# An antibody Fv against a PepSY domain-containing protein

The target, a PepSY domain-containing protein from Burkholderiaceae: MKTMNVRLAAAVALIALPFAAHATGSCTTEPKTKWMQDKEVSSQLEKQGYQVKRVKTEGSCYEVYALDKKGNHHEMVVNPVDGKPVSEEVNE

The starting Fv, numbered sequentially along each chain: VH: EVQLVQSGAEVKKPGSSVKVSCKASGGISDTPFISWVRQAPGQGLEWMGGIILVFDSINYAQKFQGRVTITADESTSTAYMELSSLRSEDTAVYYCARLKFFGGPYDDSWGQGTLVTVSS VL: NFMLTQPHSVSESPGKTVTISCTRSSGSIRKKNLYWYQQRPGSAPTTVIYRHSIKPSGVPDRFSGSIDSSSNSASLTISGLKTEDEADYYCQSRLKRGLYIVFGGGTKLTVL

Predicted starting complex, target first:
């Protein structure tokens, strides 16, 4: 059973697994020092016509609660590095 | 980790009201959606209504419209469900549940339940 | 307004496979808002499947979920049944419009 420790090293060969395992809640591997501030994300979305109500950190993502121009509720998953929604995959 | 702790069991007379509390240990202001769900003895789960604080949005199941009031107090991190004009058919366990409504992860949590017995 | 219909009960022997169905009465059943709950006697429900097929951490691999669009139904499948799987199982749909939740009627699983 000494090869069980070699299988711990398989986590190295499958470095993408932690990121893939968080497909619903994982947005980036970049450290928080590279993240946009929540005010910057809010401004970016407000230029698109959203009324941003809250930005929350959730794992390696921002969760953004906003109203569209029609007043509909939106919850978006946003990559904090570039402020772009990954939500097209999640918001369906 | 957010835990939901509910108020204790109650015995009520027909025609009265009950108000069940649900305290969120991690704070209620950022809780995405608080639902109230009941279960009569030997019966299934029945959704009563829910509240999303960030949108000031409250929705009730049609069956309970006019009898149920759902509120929250952010200063005490507590949500409430009040059911009026109680009947014997309202005897049930009442749950609060933190349910991720909009595409979020499976970060659901349930209170321990509150037994409400309506009898004369 | 729609209902989610489940069989009232199912039973099966340890080591076997059981499938619990959940059929939506009107409108299309949707992958991203379909959940399955397990409720053991005397306990609050716990999530075993979210968004039709995804398992929360700690849920055994023998649990799986699927949707069949042609029958407008979802299925919870439990393989390698264990006595600890004996519980009530509920499907649930979460509707974004109207912020509304619908539960199935529940299925009592007996492991004999």
């Amino acid at each position: 059973m000494k090869t069980m420790n070699v299988r711990l090293a398989a986590a190295v060969a499958l470095i993408a697994l932690p990121f893939a395992a968080h497909a619903t809640g994982s947005c980036t591997t970049e450290p928080k020092t590279k993240w946009m501030q929540d005010k910057e994300v809010s401004s970016q979305l407000e230029k698109q016509g959203y009324q941003v109500k809250r930005v929350k950190t959730e794992g390696s993502c921002y969760e953004v609660y906003a109203l569209d121009k029609k007043g509909n509720h939106h919850e978006m998953v946003v990559n904090p590095v570039d402020g772009k929604p990954v939500s097209e995959e999640v918001n369906e | 980790e957010v835990q939901l702790v509910q108020s204790g069991a109650e015995v009520k007379k027909p025609g009265s009201s009950v108000k069940v509390s649900c305290k969120a240990s991690g704070g209620i202001s950022d809780t995405p959606f608080i639902s109230w769900v009941r279960q009569a003895p030997g019966q299934g789960l029945e959704w009563m209504g829910g509240i999303i604080l960030v949108f000031d949005s409250i929705n009730y199941a049609q069956k309970f419209q006019g009898r149920v009031t759902i509120t929250a107090d952010e200063s005490t991190s507590t949500a409430y469900m009040e059911l009026s004009s109680l009947r014997s058919e309202d005897t049930a366990v009442y749950y609060c549940a933190r349910l991720k409504f909009f595409g979020g992860p499976y970060d659901d949590s349930w209170g321990q339940g509150t037994l409400v017995t309506v009898s004369s | 307004n729609f209902m989610l219909t489940q069989p009232h009960s199912v039973s099966e022997s340890p080591g076997k496979t059981v499938t619990i169905s959940c059929t939506r009465s009107s409108g299309s059943i949707r992958k991203k808002n379909l959940y399955w709950y397990q409720q053991r006697p005397g306990s609050a429900p716990t999530t075993v499947i979210y968004r039709h097929s995804i398992k929360p951490s700690g849920v055994p691999d023998r649990f799986s979920g699927s949707i069949d669009s042609s029958s407008n139904s979802a299925s919870l499948t439990i393989s390698g049944l264990k006595t600890e799987d004996e519980a009530d199982y509920y499907c649930q749909s979460r509707l974004k419009r109207g912020l509304y939740i619908v539960f199935g009627g529940g299925t009592k699983l007996t492991v004999l």

All structures and binding effects described here were predicted by computation, not measured in experiments.

## The basic and acidic edges of the site

Adding heavy-chain D30A and light-chain R51I to the starting design was predicted to make binding weaker. Asp30, in CDR-H1, had formed a salt bridge with target Arg54, which alanine cannot make, while Arg51, in CDR-L2, had no steady contact. The missing charge pair was a plausible cause, but the variant could not be placed reliably on the target. Both changes were dropped.

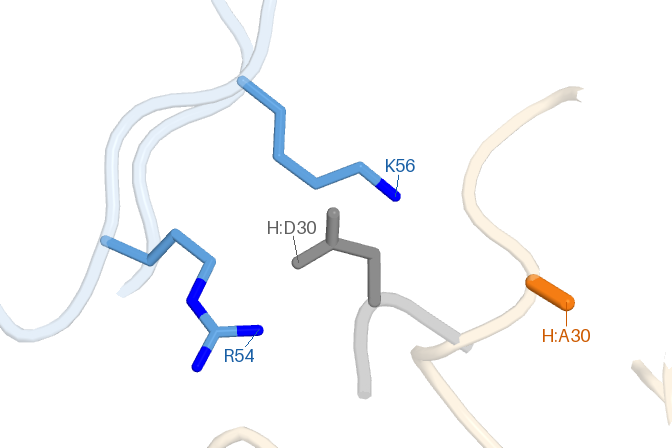
Heavy-chain D30A laid onto the earlier pose near target Arg54 and Lys56, with the old side chain gray, the new one orange and target residues blue. Each close-up shows one of several predicted models, with close polar atoms joined by dashes; some don't hold up in repeat predictions, and the text doesn't count them.

For light-chain K32R and K96G, the prediction was essentially unaltered binding. In CDR-L1, Lys32 had only grazed target Glu92, whereas Arg32 formed a salt bridge with target Glu89 and a hydrogen bond to the backbone of Val90. Position 96, in CDR-L3, stayed peripheral. The pose shifted, bringing heavy-chain Thr31 against target Lys56 and Tyr65 but taking heavy-chain Val54 off target Arg54. Gains and losses may have cancelled, and the starting design was retained.

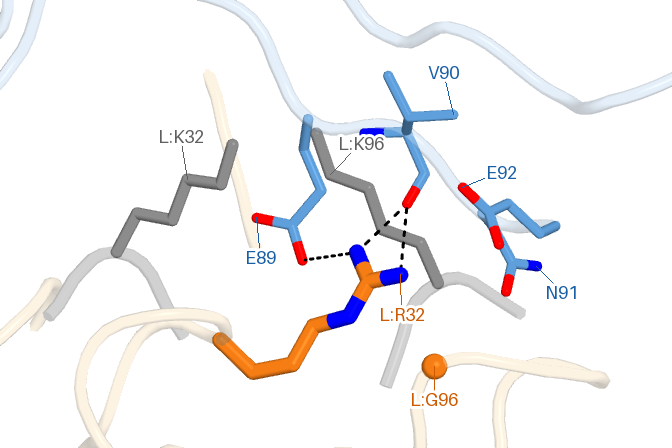
Light-chain K32R and K96G near target Glu89, Val90, Asn91 and Glu92, with the old binder laid onto the new pose.

## The face of the strands and the acidic C-terminus

Carrying heavy-chain F55M and D107Y, the modelled complex appeared less stable than the starting one, and the pair was discarded. Phe55, in CDR-H2, had rested against target Lys53, Tyr65, Ala66, Leu67 and His73, a broad patch that flexible methionine probably covered less well than a flat ring. Replacing Asp107 in CDR-H3 removed a negative charge near target Glu58, but no dependable structure showed whether that helped.

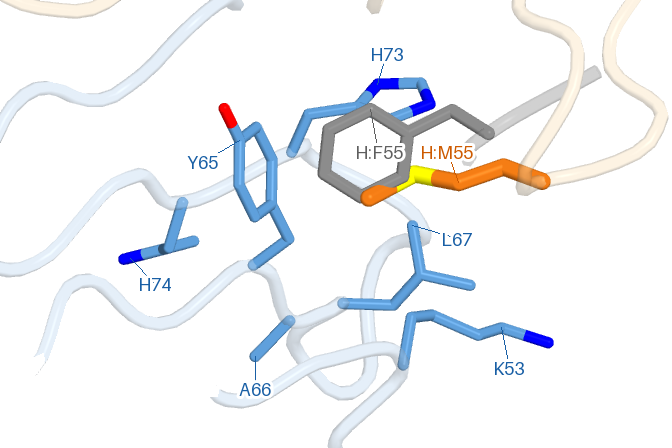
Heavy-chain F55M beside target Lys53, Tyr65, Leu67 and His73.

For the light-chain N33Y and R97K variant, the predicted strength of binding grew. Asn33, in CDR-L1, had lacked a steady contact, but the larger tyrosine reached target Glu89 and lay against it. In CDR-L3, Lys97 brushed target Glu92, where arginine had held no lasting contact. The pose also shifted, letting heavy-chain Thr31 hydrogen-bond to target Lys56 and lean on both it and Tyr65. Added packing may have explained the gain, though neither change was tested alone. This became the best design so far.

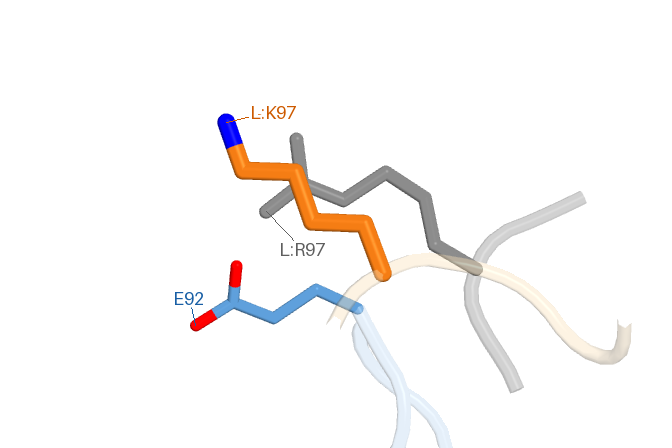
Light-chain R97K beside target Glu92.

## The loops facing the target's glutamates

The variant with heavy-chain G104N and light-chain R94Y lost predicted affinity and was set aside. The backbone of Gly104, in CDR-H3, had hydrogen-bonded to target Thr24 and Glu63, while asparagine only skimmed Thr24. In CDR-L3, neutral tyrosine gave up the salt bridge from Arg94 to target Glu89. In the shifted pose, light-chain Arg51 took over that glutamate and Lys97 met target Asn91, but heavy-chain Thr31 and Pro105 left target Lys56 and Glu58, respectively. The new contacts apparently did not repay the losses.

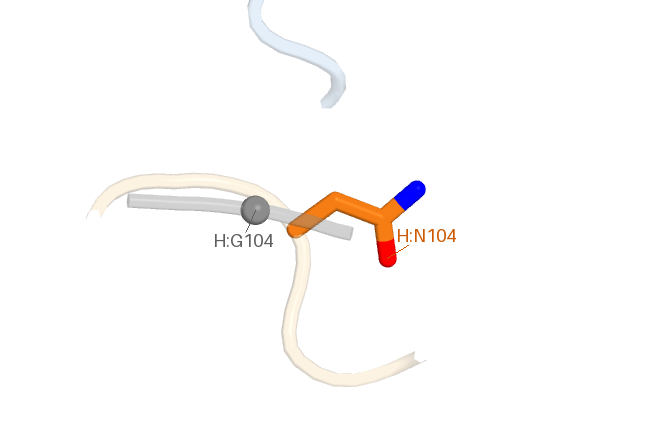
Heavy-chain G104N, with the old binder laid onto the new pose and no target residue close enough to draw.

Under heavy-chain K100D and P105R, both in CDR-H3, computed affinity moved downward, so neither was kept. Lys100 had formed a salt bridge with target Glu58, although it also sat near the like-charged target Lys56, and Pro105 had rested on the same glutamate. Aspartate would be expected to repel Glu58, and losing proline may have loosened the loop. The variant's placement was too uncertain to check either idea.

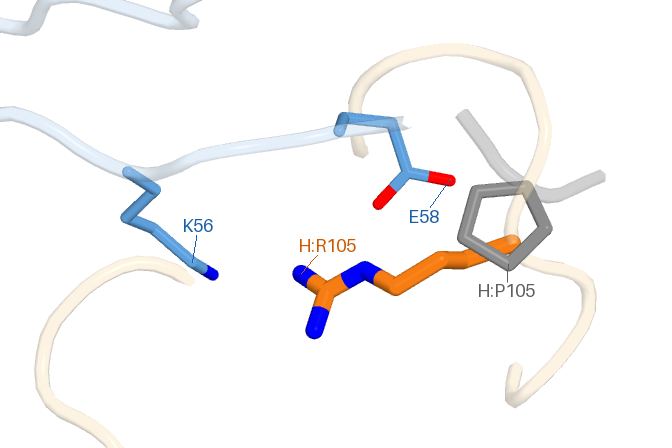
Heavy-chain P105R near target Lys56 and Glu58.

Adding light-chain Y33R and R94H was expected to weaken binding, and the best design so far stood. Both original residues had engaged target Glu89, Tyr33 by packing and Arg94 by a salt bridge. Histidine is shorter than arginine and mostly neutral, and the new charge at position 33 seemingly did not compensate. No trustworthy pose emerged.

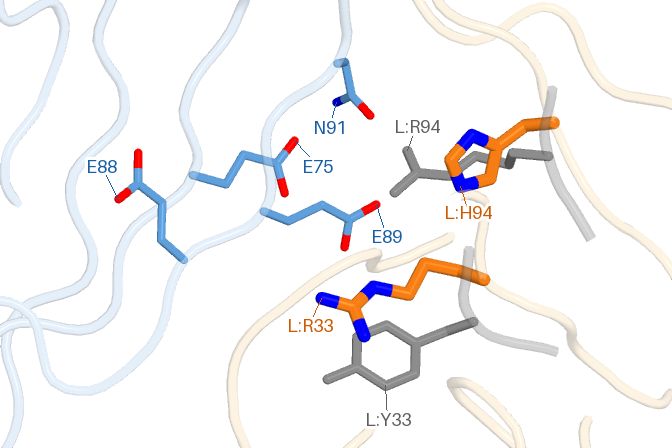
Light-chain Y33R and R94H near target Glu75, Glu88, Glu89 and Asn91.

## Around target Tyr65 and Asn91

For heavy-chain T31Y and F55D, the prediction was greatly impaired binding, and the design was dropped. Thr31, in CDR-H1, had fitted against target Lys56 and Tyr65 and hydrogen-bonded to the lysine, an arrangement that bulky tyrosine might have crowded. Aspartate at 55 offered a small, charged group where a nonpolar ring had covered the patch around target Leu67. With no settled pose, either change could have been responsible.

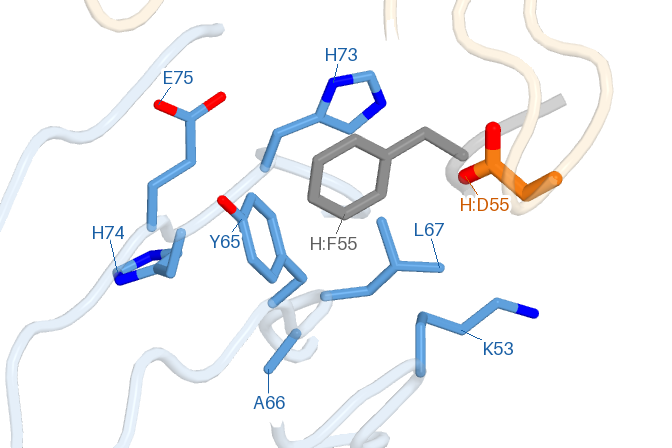
Heavy-chain F55D laid onto the earlier pose near target Lys53, Tyr65, Leu67 and His73.

With heavy-chain Y106A and light-chain K32H, the modelled complex appeared far less stable than the best design so far, which was retained. In that design, Lys32 formed a salt bridge with target Glu89 and hydrogen bonds to Asn91 and the Val90 backbone. Histidine probably lacked the reach and charge for this network. Tyr106, in CDR-H3, had only grazed target Ala23 and Thr24, though it may have supported its own loop. The new contacts could not be established.

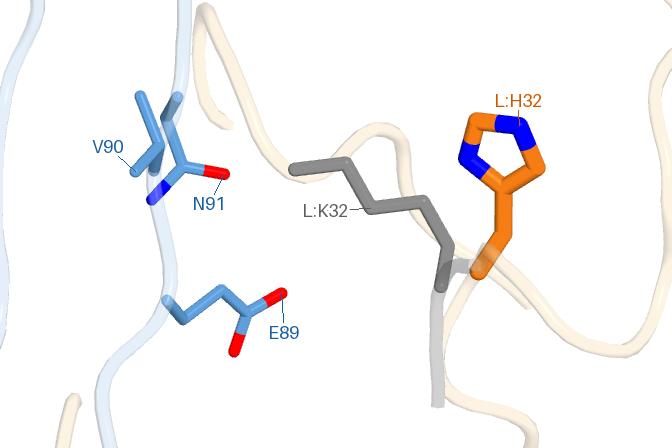
Light-chain K32H laid onto the earlier pose near target Glu89, Val90 and Asn91.

For the heavy-chain F55G and light-chain R94E variant, the predicted strength of binding shrank sharply. Glycine left no side chain to cover the patch around target Tyr65 and Leu67, and glutamate put a negative charge where Arg94 had paired with target Glu89. Lost packing and repulsion were both plausible, although no reliable structure was obtained. Neither change went forward.

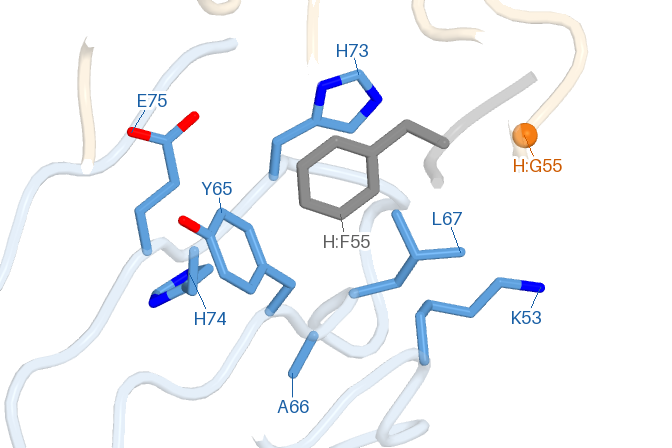
Heavy-chain F55G laid onto the earlier pose near target Tyr65, Ala66, Leu67 and His73.

The variant with heavy-chain F55Q and light-chain G98K lost much of its predicted affinity and was also discarded. Glutamine has some of phenylalanine's length but is polar and lacks its flat face. Gly98, in CDR-L3, had lightly touched target Asn91 and Glu92, so lysine might have found an acidic partner, but it might also have strained the loop. The pose remained unresolved.

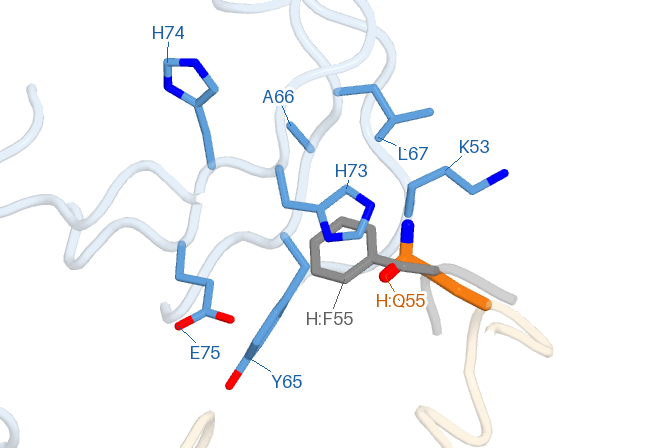
Heavy-chain F55Q laid onto the earlier pose near target Lys53, Tyr65, Leu67 and His73.

## The heavy-chain loops over target Lys56, Glu63 and His73

Under heavy-chain I28T and S29L, both in CDR-H1, computed affinity moved upward. Ile28 had made no steady contact, whereas Thr28 hydrogen-bonded to target Lys56. Leu29 gave up only serine's faint touch on that lysine. Elsewhere, heavy-chain Asp30 gained a salt bridge with Lys56, and heavy-chain Lys100 no longer sat near that like charge. Light-chain Arg94 gained a hydrogen bond to target Asn91, while light-chain Lys32 lost its bond to target Val90. More suitable polar surroundings for Lys56 probably helped, and this became the best design so far.

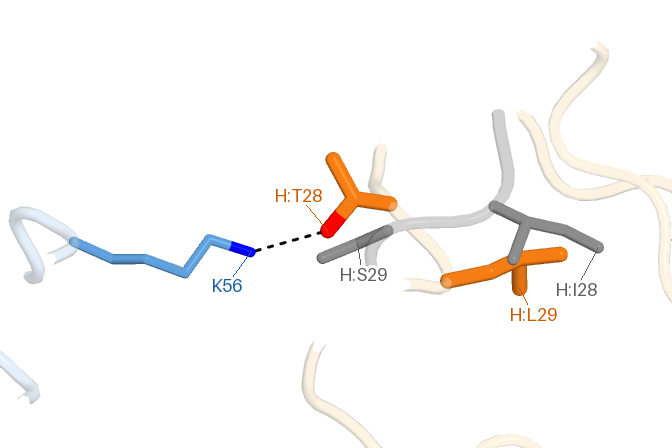
Heavy-chain I28T and S29L beside target Lys56.

Adding heavy-chain K100A and G103K was predicted to make binding much weaker, and the pair was dropped. Lys100 had bridged both target Glu58 and Glu63, and alanine reached neither. Further along CDR-H3, Lys103 formed a salt bridge with Glu63, where glycine had merely brushed it and target Val77. The pose shifted, however, and heavy-chain Phe102 came away from target Met76, Ser87 and Glu88. Relocating the positive charge apparently did not replace what was lost.

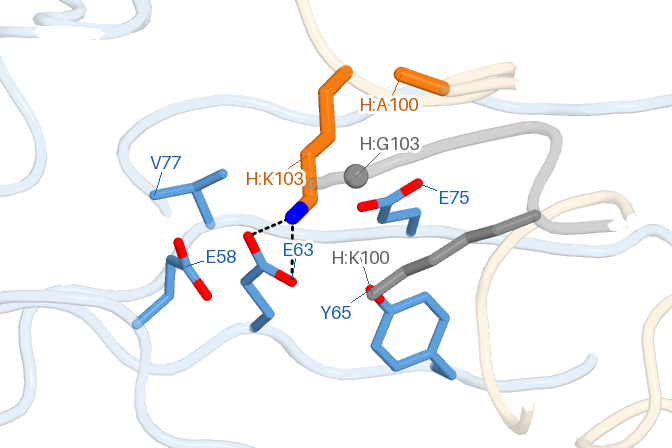
Heavy-chain K100A and G103K near target Glu58, Glu63, Tyr65, Glu75 and Val77.

For heavy-chain V54F and S57Y, modelling gave severely impaired binding, so neither was adopted. Val54 had nestled against target Lys53, Arg54 and Tyr65, while Ser57 had just reached target His73. Two more rings around Phe55 may have overcrowded CDR-H2, but there was no credible pose to confirm this.

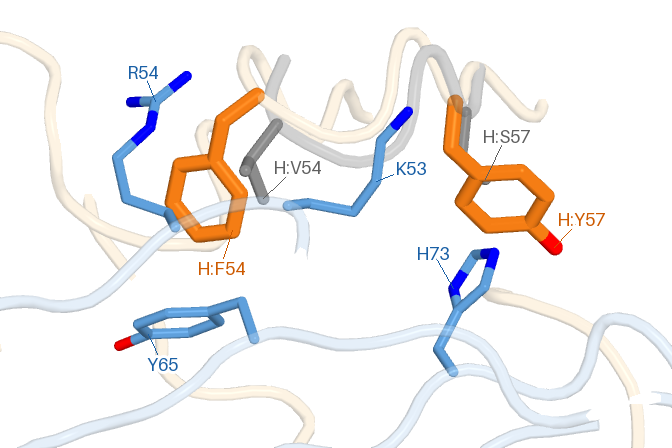
Heavy-chain V54F and S57Y laid onto the earlier pose near target Lys53, Arg54, Tyr65 and His73.

Carrying heavy-chain T31K and G103K, the modelled complex appeared more stable than the best design so far, and both changes were kept. The binder adopted a different pose. Lys31 gave up threonine's contacts with target Lys56, stayed against Tyr65 and formed a salt bridge with Glu63, roles that suit a long carbon chain with a charged tip. Position 103 left target Glu63 and Val77 and hydrogen-bonded through its backbone to Glu89. G103K had now appeared in both a loss and a gain, suggesting that its partner change and the resulting pose mattered.

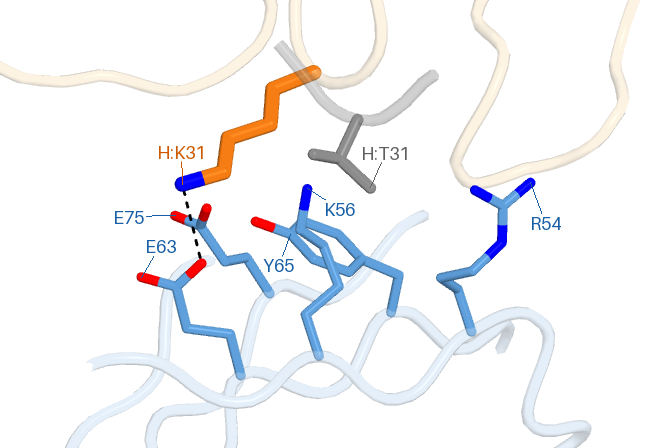
Heavy-chain T31K near target Arg54, Lys56, Glu63, Tyr65 and Glu75.

For the heavy-chain S57M and D107G variant, the predicted strength of binding fell steeply, and the design was set aside. Ser57 had no steady contact at this stage, and methionine added packing against target His73 as the pose shifted. Position 107 held no lasting contact before or after. The contacts did not explain the loss, though glycine may have made CDR-H3 too flexible.

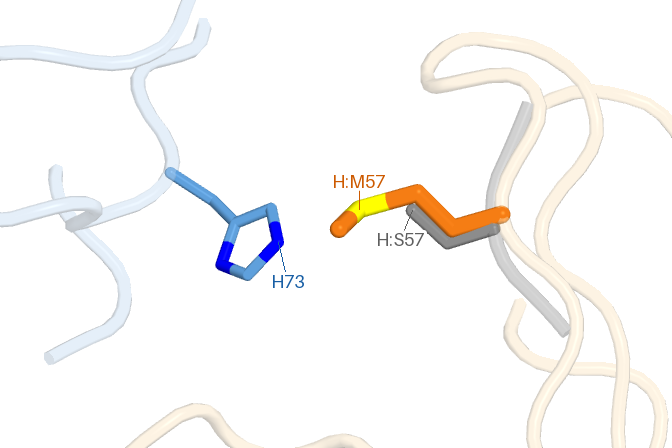
Heavy-chain S57M beside target His73.

Under heavy-chain D30S and light-chain H52G, computed affinity moved far downward, and neither change was kept. Serine reduced the salt bridge between Asp30 and target Lys56 to a glancing contact. Position 52, in CDR-L2, had no steady contact in either form. Heavy-chain Lys31 gained a salt bridge with target Glu75, but heavy-chain Lys103 lost its bond to target Glu89, and light-chain Lys97 and Leu99 lost their packing against target Glu92 and His73, respectively. The missing acid was a likely contributor, although an indirect effect of glycine could not be excluded.

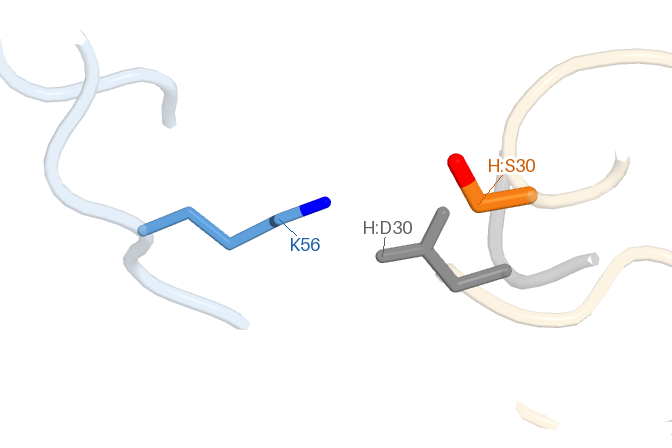
Heavy-chain D30S beside target Lys56.

## The interface as a whole

The best design overall: VH: EVQLVQSGAEVKKPGSSVKVSCKASGGTLDKPFISWVRQAPGQGLEWMGGIILVFDSINYAQKFQGRVTITADESTSTAYMELSSLRSEDTAVYYCARLKFFKGPYDDSWGQGTLVTVSS VL: NFMLTQPHSVSESPGKTVTISCTRSSGSIRKKYLYWYQQRPGSAPTTVIYRHSIKPSGVPDRFSGSIDSSSNSASLTISGLKTEDEADYYCQSRLKKGLYIVFGGGTKLTVL

It carried heavy-chain I28T, S29L, T31K and G103K with light-chain N33Y and R97K. It was predicted to bind far better than the start, and its interface was modelled with confidence.

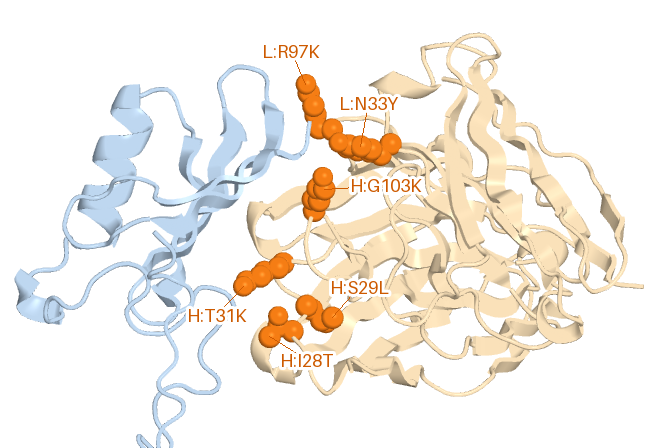
The whole final complex, with the target pale blue, the binder pale orange and side chains that differ from the start as orange spheres.

The predictions favored a nonpolar heavy-chain center over the target's strands. This meant a compact Val54 against target Arg54 and Tyr65, and an aromatic Phe55 over Tyr65, Leu67 and His73. Heavy-chain Phe101 and Phe102, never varied, extended the cover across target His73 and Asn91.

Around that center, they favored complementary charges. Heavy-chain Asp30 paired with target Lys56, and heavy-chain Asp56 and framework Glu74 with target Arg54. Heavy-chain Lys31 met target Glu63, and light-chain Arg51 met target Glu89. Backbone hydrogen bonds from heavy-chain Leu53 and Lys103 supplemented these pairs, while light-chain Lys97 engaged target Lys70 through His73 and Glu92, with light-chain Leu99 also against His73.

The predictions disfavored designs that replaced heavy-chain Phe55, removed the acid at heavy-chain 30 or enlarged heavy-chain 54 or 57. In earlier poses, they also disfavored losing the positive charges facing the target's glutamates, at heavy-chain 100 and light-chain 32 and 94. Because every change came with a partner, these preferences remained inferences about the individual positions.